User: One feature of this target catches my eye: two neighbouring arginines near its start, positively charged and set among greasy side chains. The target is the HerA helicase central domain-containing protein from the TACK group of archaea, and the binder is a 63-residue minibinder. What should I know before asking about changes?
The target sequence: MGLRRYELLIGKKTLIIGGVGSGKTRLTAEILRGLMDRMGSLTLMDFAPGRGGVGLPLSSYINIGCVRPEGLHAPRIEGRDAEEVLRLARDNEEKIRPILISFLSKPTDALVINDLTIYLHSGDLELLLKCIDSSKTFIGNAYYGKDFDDKGSGLNERERFLVEKLMKMMDLVIKMS
The starting binder: KTLTFTFNDKEFAEAIDLVLEGIEFYDKAKENKKDTKLYKYWKKKIKKLIKEIKSKGFYFEEN

A model of the two together, with the target as the first chain:
């Protein structure tokens, strides 16, 4: 049966990066499907906004329970100018922050995060790293591309800088092109 | 310490098998650091794997 040896990723920190339509969410779901019965406790966080056809939720590929905040925004699509882009990014961070804090209080063996840059637009990389370091196994995906106009907000530069910083903290980076 | 692989979605089926094989070989080399013969054996397998990755046009980087 063509099952991949995804158990080799247990105990590692894996980050999947790519642009719109690169396949990063599909690969995340494929890895999760191969691992979900082989990991201990699991927390799945899904930050995909699901708006404008960008940032597909994991439910598009796999039927598994997850922590998914309501009303997340795609700031660069929805914001009309720099101020709106930044306000929407802050709104996202406010919704996601308590989820990360709650995870730290009772971490699971595995942590899976879909679309983690939705937090990083305004969020604290150190809080995210604490969550990742509290798990035995981490699998996450992040936008890394040039598809969006940030409307002068500085969101593109912040996003790229933080994702590149996060990449250096991983055991494995898969870049979908 | 960080292994980075780059491939597109069409390359997924072949590329992911090479990624997983790479993870295994690096783990085996690390586990056998103190056994000179086994360490050299796994380093050779890694060198061969990197050649295969490059021959297929995939990008690979070790940091």
């Amino acid at each position: 049966m063509g099952l991949r040896r995804y158990e080799l990723l247990i105990g590692k920190k894996t980050l999947i990066i790519g642009g719109v339509g690169s396949g990063k969410t599909r690969l995340t779901a494929e890895i999760l499907r191969g691992l979900m019965d082989r990991m201990g406790s699991l927390t799945l966080m899904d930050f995909a906004p699901g708006r404008g056809g960008v940032g597909l939720p994991l439910s598009s590929y796999i039927n598994i329970g997850c922590v998914r905040p309501e009303g997340l925004h795609a700031p660069r699509i929805e914001g009309r100018d720099a101020e709106e882009v930044l306000r929407l990014a802050r709104d996202n961070e406010e919704k996601i922050r308590p989820i990360l804090i709650s995870f730290l209080s009772k971490p699971t063996d595995a942590l899976v995060i879909n679309d983690l840059t939705i937090y990083l637009h305004s969020g604290d990389l150190e809080l995210l790293l604490k969550c990742i370091d509290s798990s035995k196994t981490f699998i996450g995906n992040a936008y890394y591309g040039k598809d969006f106009d940030d409307k002068g907000s500085g969101l593109n530069e912040r996003e790229r800088f933080l994702v590149e910083k996060l990449m250096k903290m991983m055991d494995l980076v898969i870049k979908m092109s | 310490k960080t292994l980075t692989f780059t491939f597109n979605d069409k390359e997924f089926a072949e590329a992911i098998d090479l990624v997983l094989e790479g993870i295994e070989f690096y783990d085996k080399a690390k586990e056998n650091k103190k056994d000179t013969k086994l360490y050299k054996y796994w380093k050779k397998k890694i060198k061969k794997l990197i050649k295969e990755i490059k021959s297929k046009g995939f990008y690979f980087e070790e940091n």

Model: That the structures are computed models, and that whether each change helps or hurts binding is likewise a computer prediction, with no measurement behind it. The arginines are the target's Arg4 and Arg5. The binder's first strand, residues 2 to 8, runs along the target's strand from Leu172 to Ser177, and its first helix lies over the arginines, Tyr6, Leu8 and Leu27. Each mutant is compared with the parent, meaning the best design so far, and a swap is kept only if the mutant is predicted to bind better.

User: Start at the binder's tail. Lys1 only grazes the target's Met170 and Asp171. Could you give me your verdict on Lys1→Ser: a predicted help, a hindrance, or neither?

Model: A predicted hindrance, so Lys1 stays. Ser1 grazes the same two residues, so the contacts don't explain the drop. Losing a positive charge near the target's Asp171 may contribute.

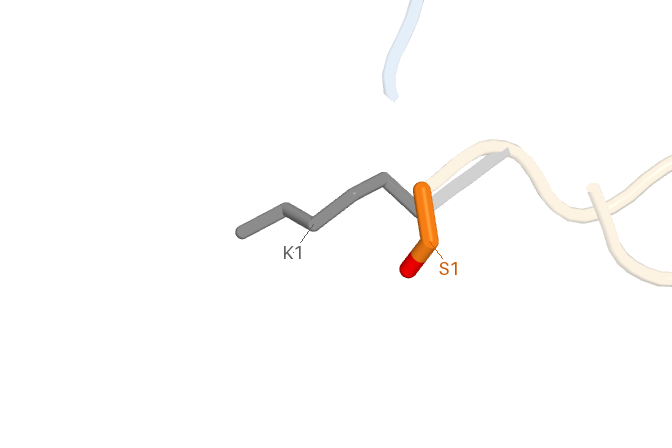
Lys1→Ser on the binder, old side chain in gray and new one in orange, with no target residue (blue) close enough to be drawn. In every panel, a dashed line is a polar contact in that particular model; the discussion ignores those that don't recur across predictions.

User: On the binder's helix, Glu24 forms a salt bridge with the target's Arg5 and rests against Leu8. Which better describes the Glu24→Asp mutant: a stronger predicted binder than the parent, or a weaker one?

Model: A weaker one, by prediction, and the parent is unchanged. Asp24 keeps both contacts, but the binder's Lys28 now sits close to Arg5. That crowding of positive charges is a possible reason.

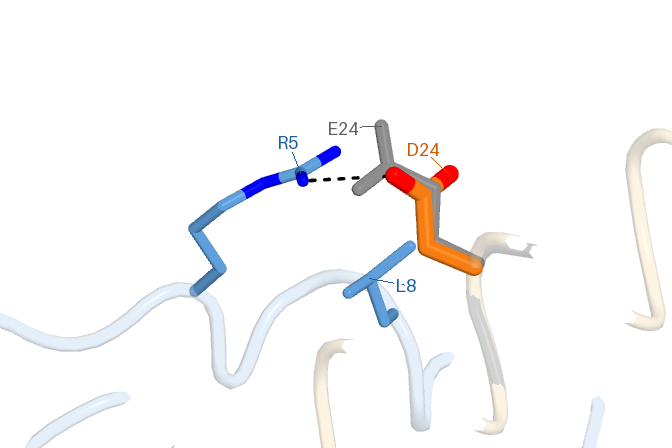
Glu24→Asp on the binder, beside the target's Arg5 and Leu8.

User: Ala13, also on the helix, touches the target only through its backbone, which hydrogen-bonds to Arg4. Is the Ala13→Asp mutant predicted to bind more tightly than the parent?

Model: Yes, more tightly, so Asp13 joins the parent. The backbone hydrogen bond remains, and the new side chain adds a salt bridge with Arg4. Pairing a negative charge with that arginine probably accounts for the gain.

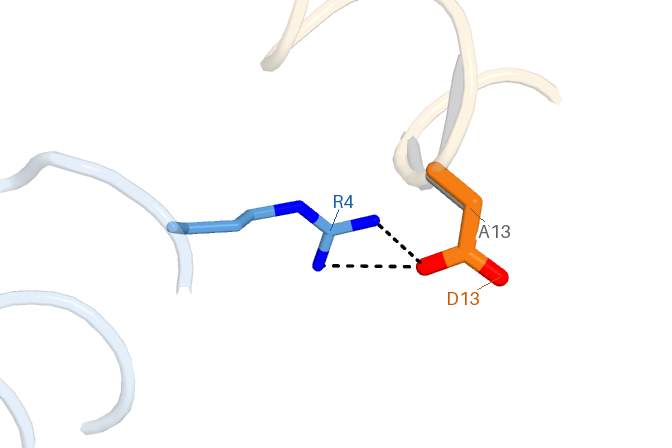
Ala13→Asp on the binder, facing the target's Arg4.

User: Back to Glu24, with its salt bridge to the target's Arg5 and its packing on Leu8. Is Glu24→Arg a predicted gain-of-affinity swap?

Model: No, predicted affinity falls, and Glu24 stays. Arg24 still packs on Leu8, but the salt bridge is gone and the binder's Ile23 loses its own touch on Leu8. Placing a positive charge near Arg5 is the likely problem.

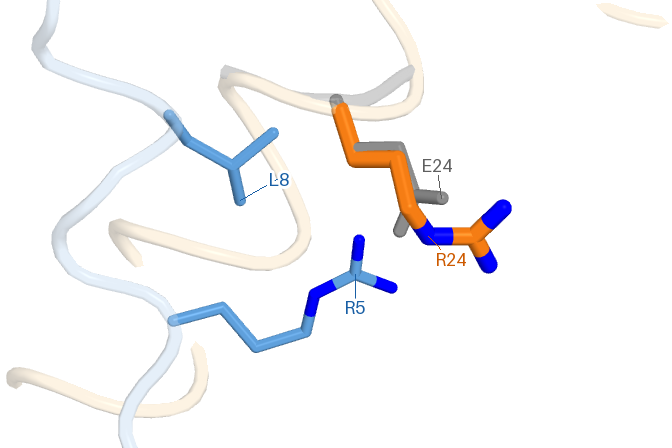
Glu24→Arg on the binder, near the target's Arg5 and Leu8.

User: Now two swaps together on the binder's strand: Thr4→Ile and Thr6→Ala. Thr4 packs on the target's Val173 and Lys175, Thr6 on Lys175. What outcome for binding would you anticipate?

Model: A predicted improvement, and both swaps enter the parent. Ile4 and Ala6 touch the same target residues as before, while the binder's Phe7 loses a backbone hydrogen bond to Ser177. Greasier side chains may suit this stretch better, but the pair was made together, so neither swap can claim the credit.

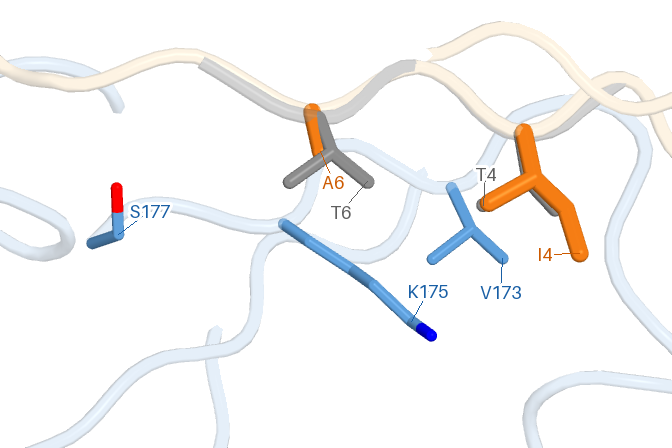
Thr4→Ile and Thr6→Ala on the binder, with the target's Val173, Lys175 and Ser177.

User: Asp9 sits in the loop after the binder's strand and forms a salt bridge with the target's Arg26. Is the Asp9→Ser mutant a stronger predicted binder?

Model: Yes, stronger, and Ser9 is carried forward. It gives up the salt bridge but hydrogen-bonds to the backbone of the target's Ser177 through both its own backbone and its side chain. The binder's Phe12 also reaches Met176, though a few helix contacts disappear. The new hydrogen bonds plausibly outweigh the lost charge pair.

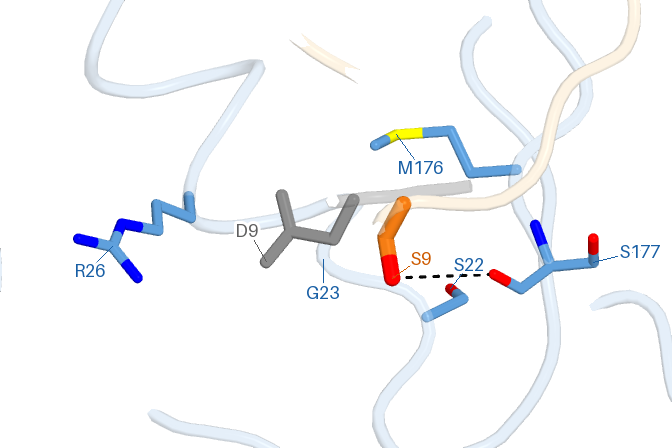
Asp9→Ser on the binder, near the target's Ser22, Gly23, Arg26, Met176 and Ser177.

User: Next, Leu3→Glu with Asp13→Glu. Leu3 pairs backbone to backbone with the target's Asp171 and Val173; Asp13 holds Arg4 by a salt bridge and a backbone hydrogen bond. Your verdict: a predicted help, a hindrance, or neither?

Model: A large predicted hindrance; the parent keeps Leu3 and Asp13. Glu3 preserves the strand pairing. Glu13 keeps its hold on Arg4 and adds a salt bridge with Arg26, but it also comes near the target's Glu30. That repulsion may hurt, though the two swaps' effects can't be separated.

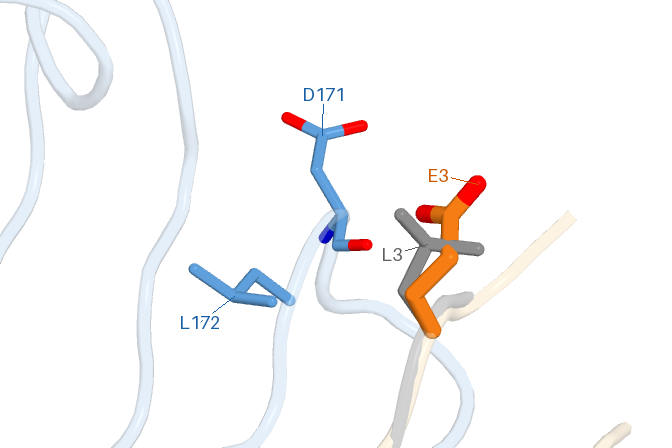
Leu3→Glu on the binder, beside the target's Asp171 and Leu172.

User: Another pair: Phe5→Ile on the strand and Phe12→His on the helix. Phe5 packs on the target's Leu172 and pairs with the backbone of Val173 and Lys175; Phe12 packs on Leu27, Glu30 and Met176. Which describes this mutant, predicted stronger or weaker than the parent?

Model: Much weaker, by prediction, so both phenylalanines stay. Ile5 keeps the backbone pairing but loses Leu172. His12 hydrogen-bonds to Arg26 and Glu30 and still packs on Leu27, but no longer on Met176. Lost greasy contact is a reasonable explanation, though the shares of the two swaps are unknown.

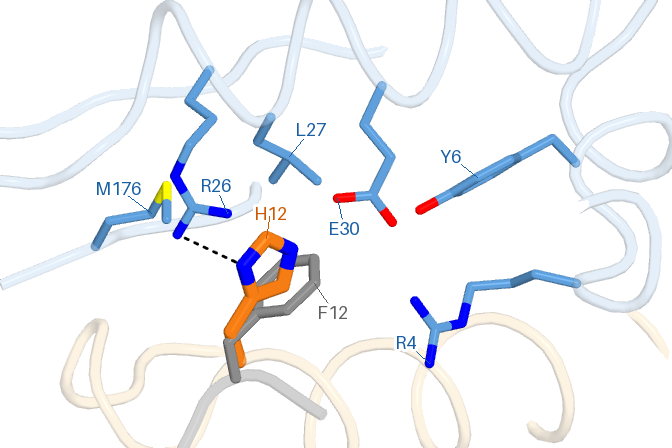
Phe12→His on the binder, among the target's Arg4, Tyr6, Arg26, Leu27, Glu30 and Met176.

User: Then Phe7→Trp with Glu24→Trp. Phe7 packs on the target's Ile174 and Met176 and pairs with the backbone of Lys175 and Ser177. Glu24 has its salt bridge with Arg5 and its packing on Leu8. Does this mutant bind more tightly, by prediction?

Model: No, far less tightly, and the parent stands. Trp7 keeps only Met176, losing the backbone pairing. Trp24 packs on Arg5 and Leu8 without a charge to offer, and Ser9's side chain loses its hydrogen bond to Ser177. The larger Trp7 may disturb the strand's fit, but the double swap leaves that open.

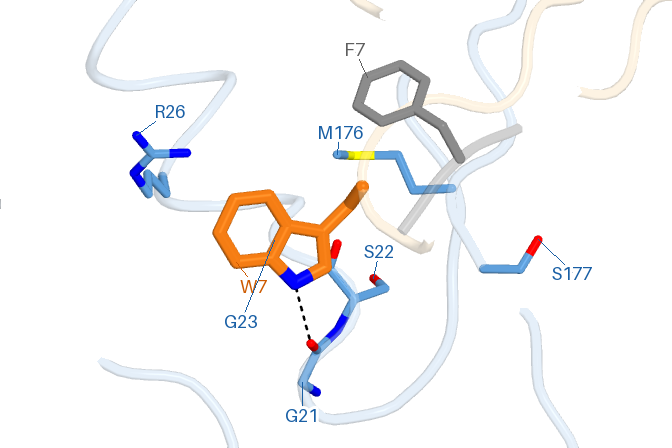
Phe7→Trp on the binder, with the old binder laid onto the new pose, near the target's Gly21, Ser22, Gly23, Arg26, Met176 and Ser177.

User: On the helix's inner face, Ile16→Asn comes with Leu20→Gln. In the parent, Ile16 packs on the target's Arg4, and Leu20 on Arg4, Arg5 and Tyr6. Is this a predicted gain-of-affinity pair?

Model: No, predicted affinity drops sharply, and the parent is kept. The model doesn't place either new side chain reliably, so there are no new contacts to interpret. Two polar groups replacing greasy ones is the likely trouble, without telling which matters more.

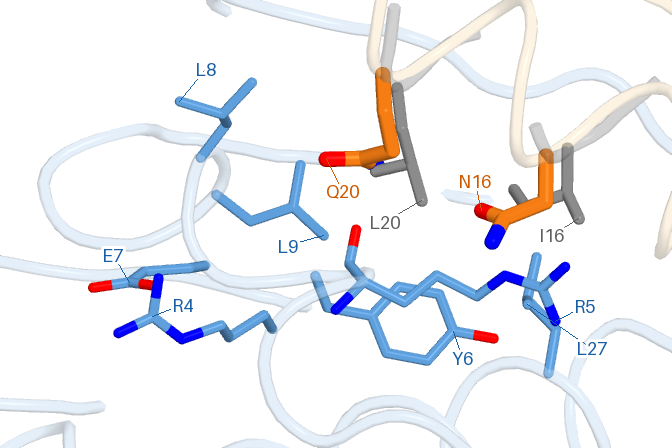
Ile16→Asn and Leu20→Gln on the binder, around the target's Arg4, Arg5, Tyr6, Glu7, Leu8, Leu9 and Leu27.

User: What about a greasy replacement there? Ile16, packed on the target's Arg4, becomes methionine: Ile16→Met alone. What outcome would you anticipate?

Model: A steep predicted decline, so Ile16 remains. Met16 actually reaches more of the target: Tyr6, Leu27 and Ile174. But Asp13 loses its salt bridge with Arg4 and nears Glu30, and Ser9's side chain lets go of Ser177. The longer side chain may cost more in these neighbours than it gains.

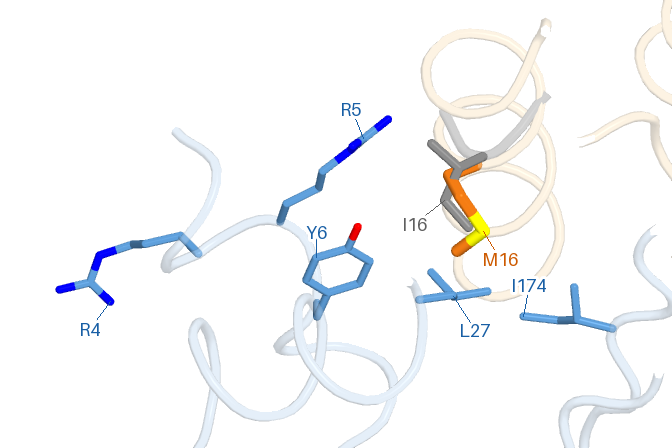
Ile16→Met on the binder, with the target's Arg4, Arg5, Tyr6, Leu27 and Ile174.

User: Back to the strand, with Thr2→Ile and Ala6→Ser together. Thr2's side chain hydrogen-bonds to the backbone of the target's Met170 and packs on that residue; Ala6 packs on Lys175. Is this mutant a stronger predicted binder?

Model: No, it's a much weaker one, and neither swap is kept. Ile2 packs on Lys168 instead and has no hydrogen bond, while Ser6 still packs on Lys175. The missing hydrogen bond is a likely factor, but this mutant can't separate the two swaps.

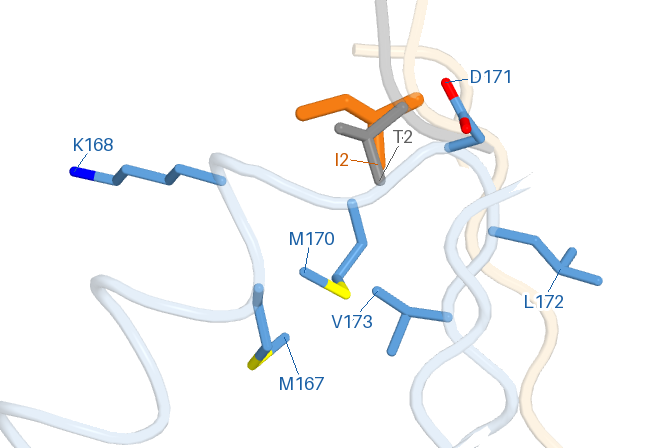
Thr2→Ile on the binder, near the target's Met167, Lys168, Met170, Asp171, Leu172 and Val173.

User: Suppose position 2 stays polar: Thr2→Asn, together with Glu24→Lys. Thr2 has its hydrogen bond and packing at Met170, Glu24 its salt bridge with Arg5 and contact with Leu8. A predicted help, a hindrance, or neither?

Model: A severe hindrance, by prediction; the parent is unchanged. Asn2 hydrogen-bonds to the backbone of the target's Met167 and Met170, yet Lys24 only skims Leu8, and Asp13 loses its hold on Arg4. Lysine's positive charge near Arg5 is a plausible cause, though Asn2 may share the blame.

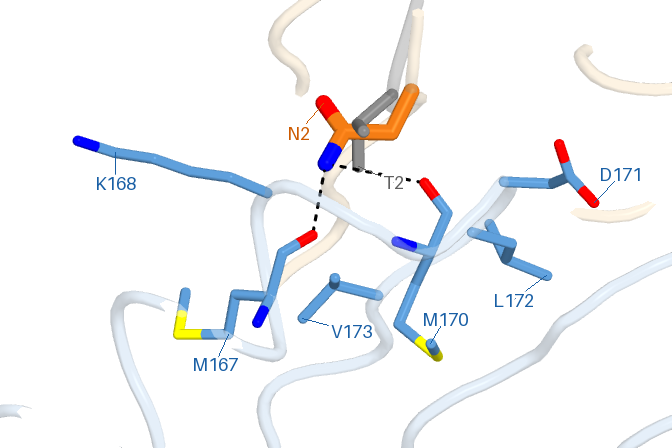
Thr2→Asn on the binder, near the target's Met167, Lys168, Met170, Asp171, Leu172 and Val173.

User: Now Thr2→Ile by itself, replacing the threonine that hydrogen-bonds to and packs on the target's Met170. Predicted stronger than the parent, or weaker?

Model: Far weaker, by prediction, so Thr2 stays. Ile2 again shifts to Lys168 and loses the hydrogen bond, which a purely greasy side chain can't replace. This swap alone is enough for a large predicted loss, whatever Ser6 did in the earlier pair.

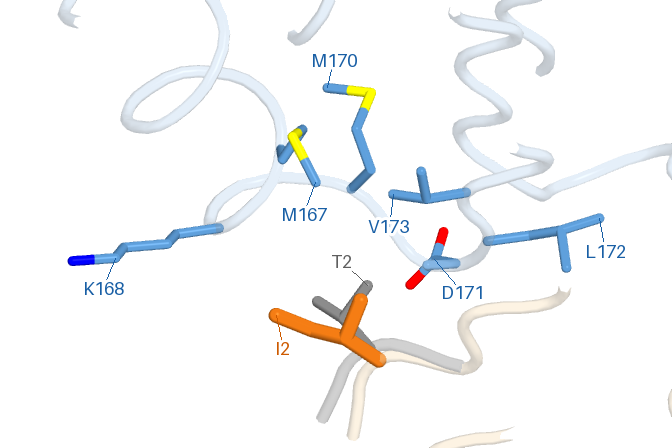
Thr2→Ile alone on the binder, near the target's Met167, Lys168, Met170, Asp171, Leu172 and Val173.

User: Glu24→Asp again, this time in the updated parent, where Glu24 still bridges to the target's Arg5 and packs on Leu8. Does it bind more tightly, by prediction?

Model: No, about as tightly, and the parent keeps Glu24. Asp24 makes the same two contacts. This time Lys28 isn't flagged near Arg5, which may be why the earlier penalty is absent.

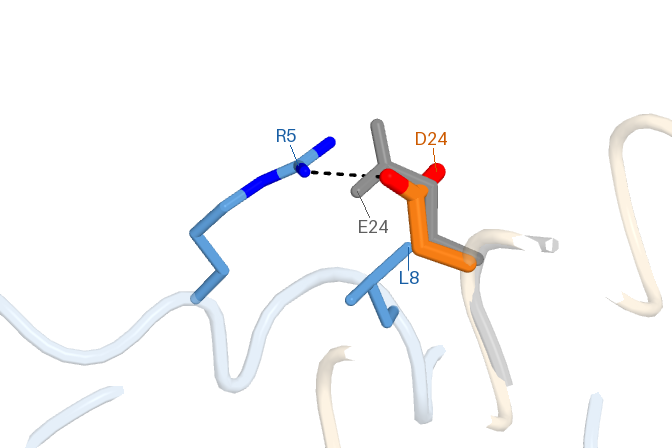
Glu24→Asp in the updated binder, beside the target's Arg5 and Leu8.

User: Asn8, at the end of the binder's strand, just brushes the target's Ser177. Is Asn8→Glu a predicted gain-of-affinity swap?

Model: No, predicted affinity is essentially unchanged, and Asn8 stays. Glu8 brushes Ser177 just as lightly, so the side chain here probably has little to do with binding.

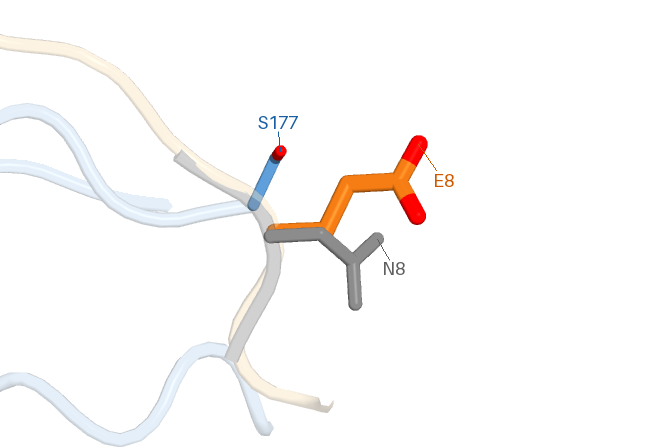
Asn8→Glu on the binder, beside the target's Ser177.

User: And Leu3→Ile, where Leu3 pairs backbone to backbone with the target's Asp171 and Val173. What outcome would you anticipate?

Model: A predicted decline, so Leu3 is retained. Ile3 keeps the pairing and even adds packing on Leu172, with further contacts gained nearby. The contacts don't explain the loss.

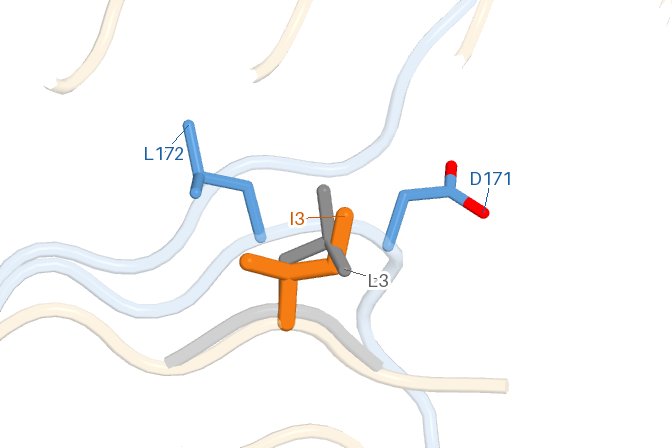
Leu3→Ile on the binder, beside the target's Asp171 and Leu172.

User: So which design comes out on top?

Model: The parent carrying Ala13→Asp, Thr4→Ile, Thr6→Ala and Asp9→Ser, predicted to bind far better than the start.
The best design: KTLIFAFNSKEFDEAIDLVLEGIEFYDKAKENKKDTKLYKYWKKKIKKLIKEIKSKGFYFEEN

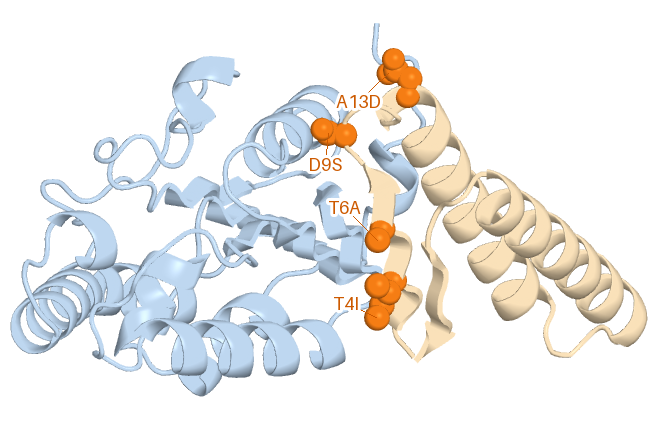
The whole complex, target in pale blue and binder in pale orange, with the side chains that differ from the start as orange spheres.

User: What does this target want from a binder, then?

Model: The predictions favor a strand paired along the target's Leu172 to Ser177 and a helix that brings negative charge to the arginines.

On the strand, keep Thr2, whose side chain hydrogen-bonds to Met170's backbone; isoleucine there is costly even alone. Keep Leu3 too, though the reason is unclear. Ile4 and Ala6 are favored as a pair. Phe5 and Phe7, like Phe12 on the helix, supply greasy aromatic packing, but they were changed only in pairs, so their individual weight is uncertain. Ser9 suits the strand's end better than aspartate, and position 8 tolerates change.

On the helix, put aspartate at 13 for Arg4, and an acid at 24 for Arg5. Glutamate is the safer choice at 24, since aspartate is worse in one parent and equal in another. Avoid arginine there; lysine and tryptophan also look poor, though only in pairs. Keep Ile16, as even greasy methionine is predicted to cost a lot, and be wary of polar groups at 16 and 20.

Above all, don't just count contacts: Met16 and Ile3 both gain some, yet are predicted to bind worse.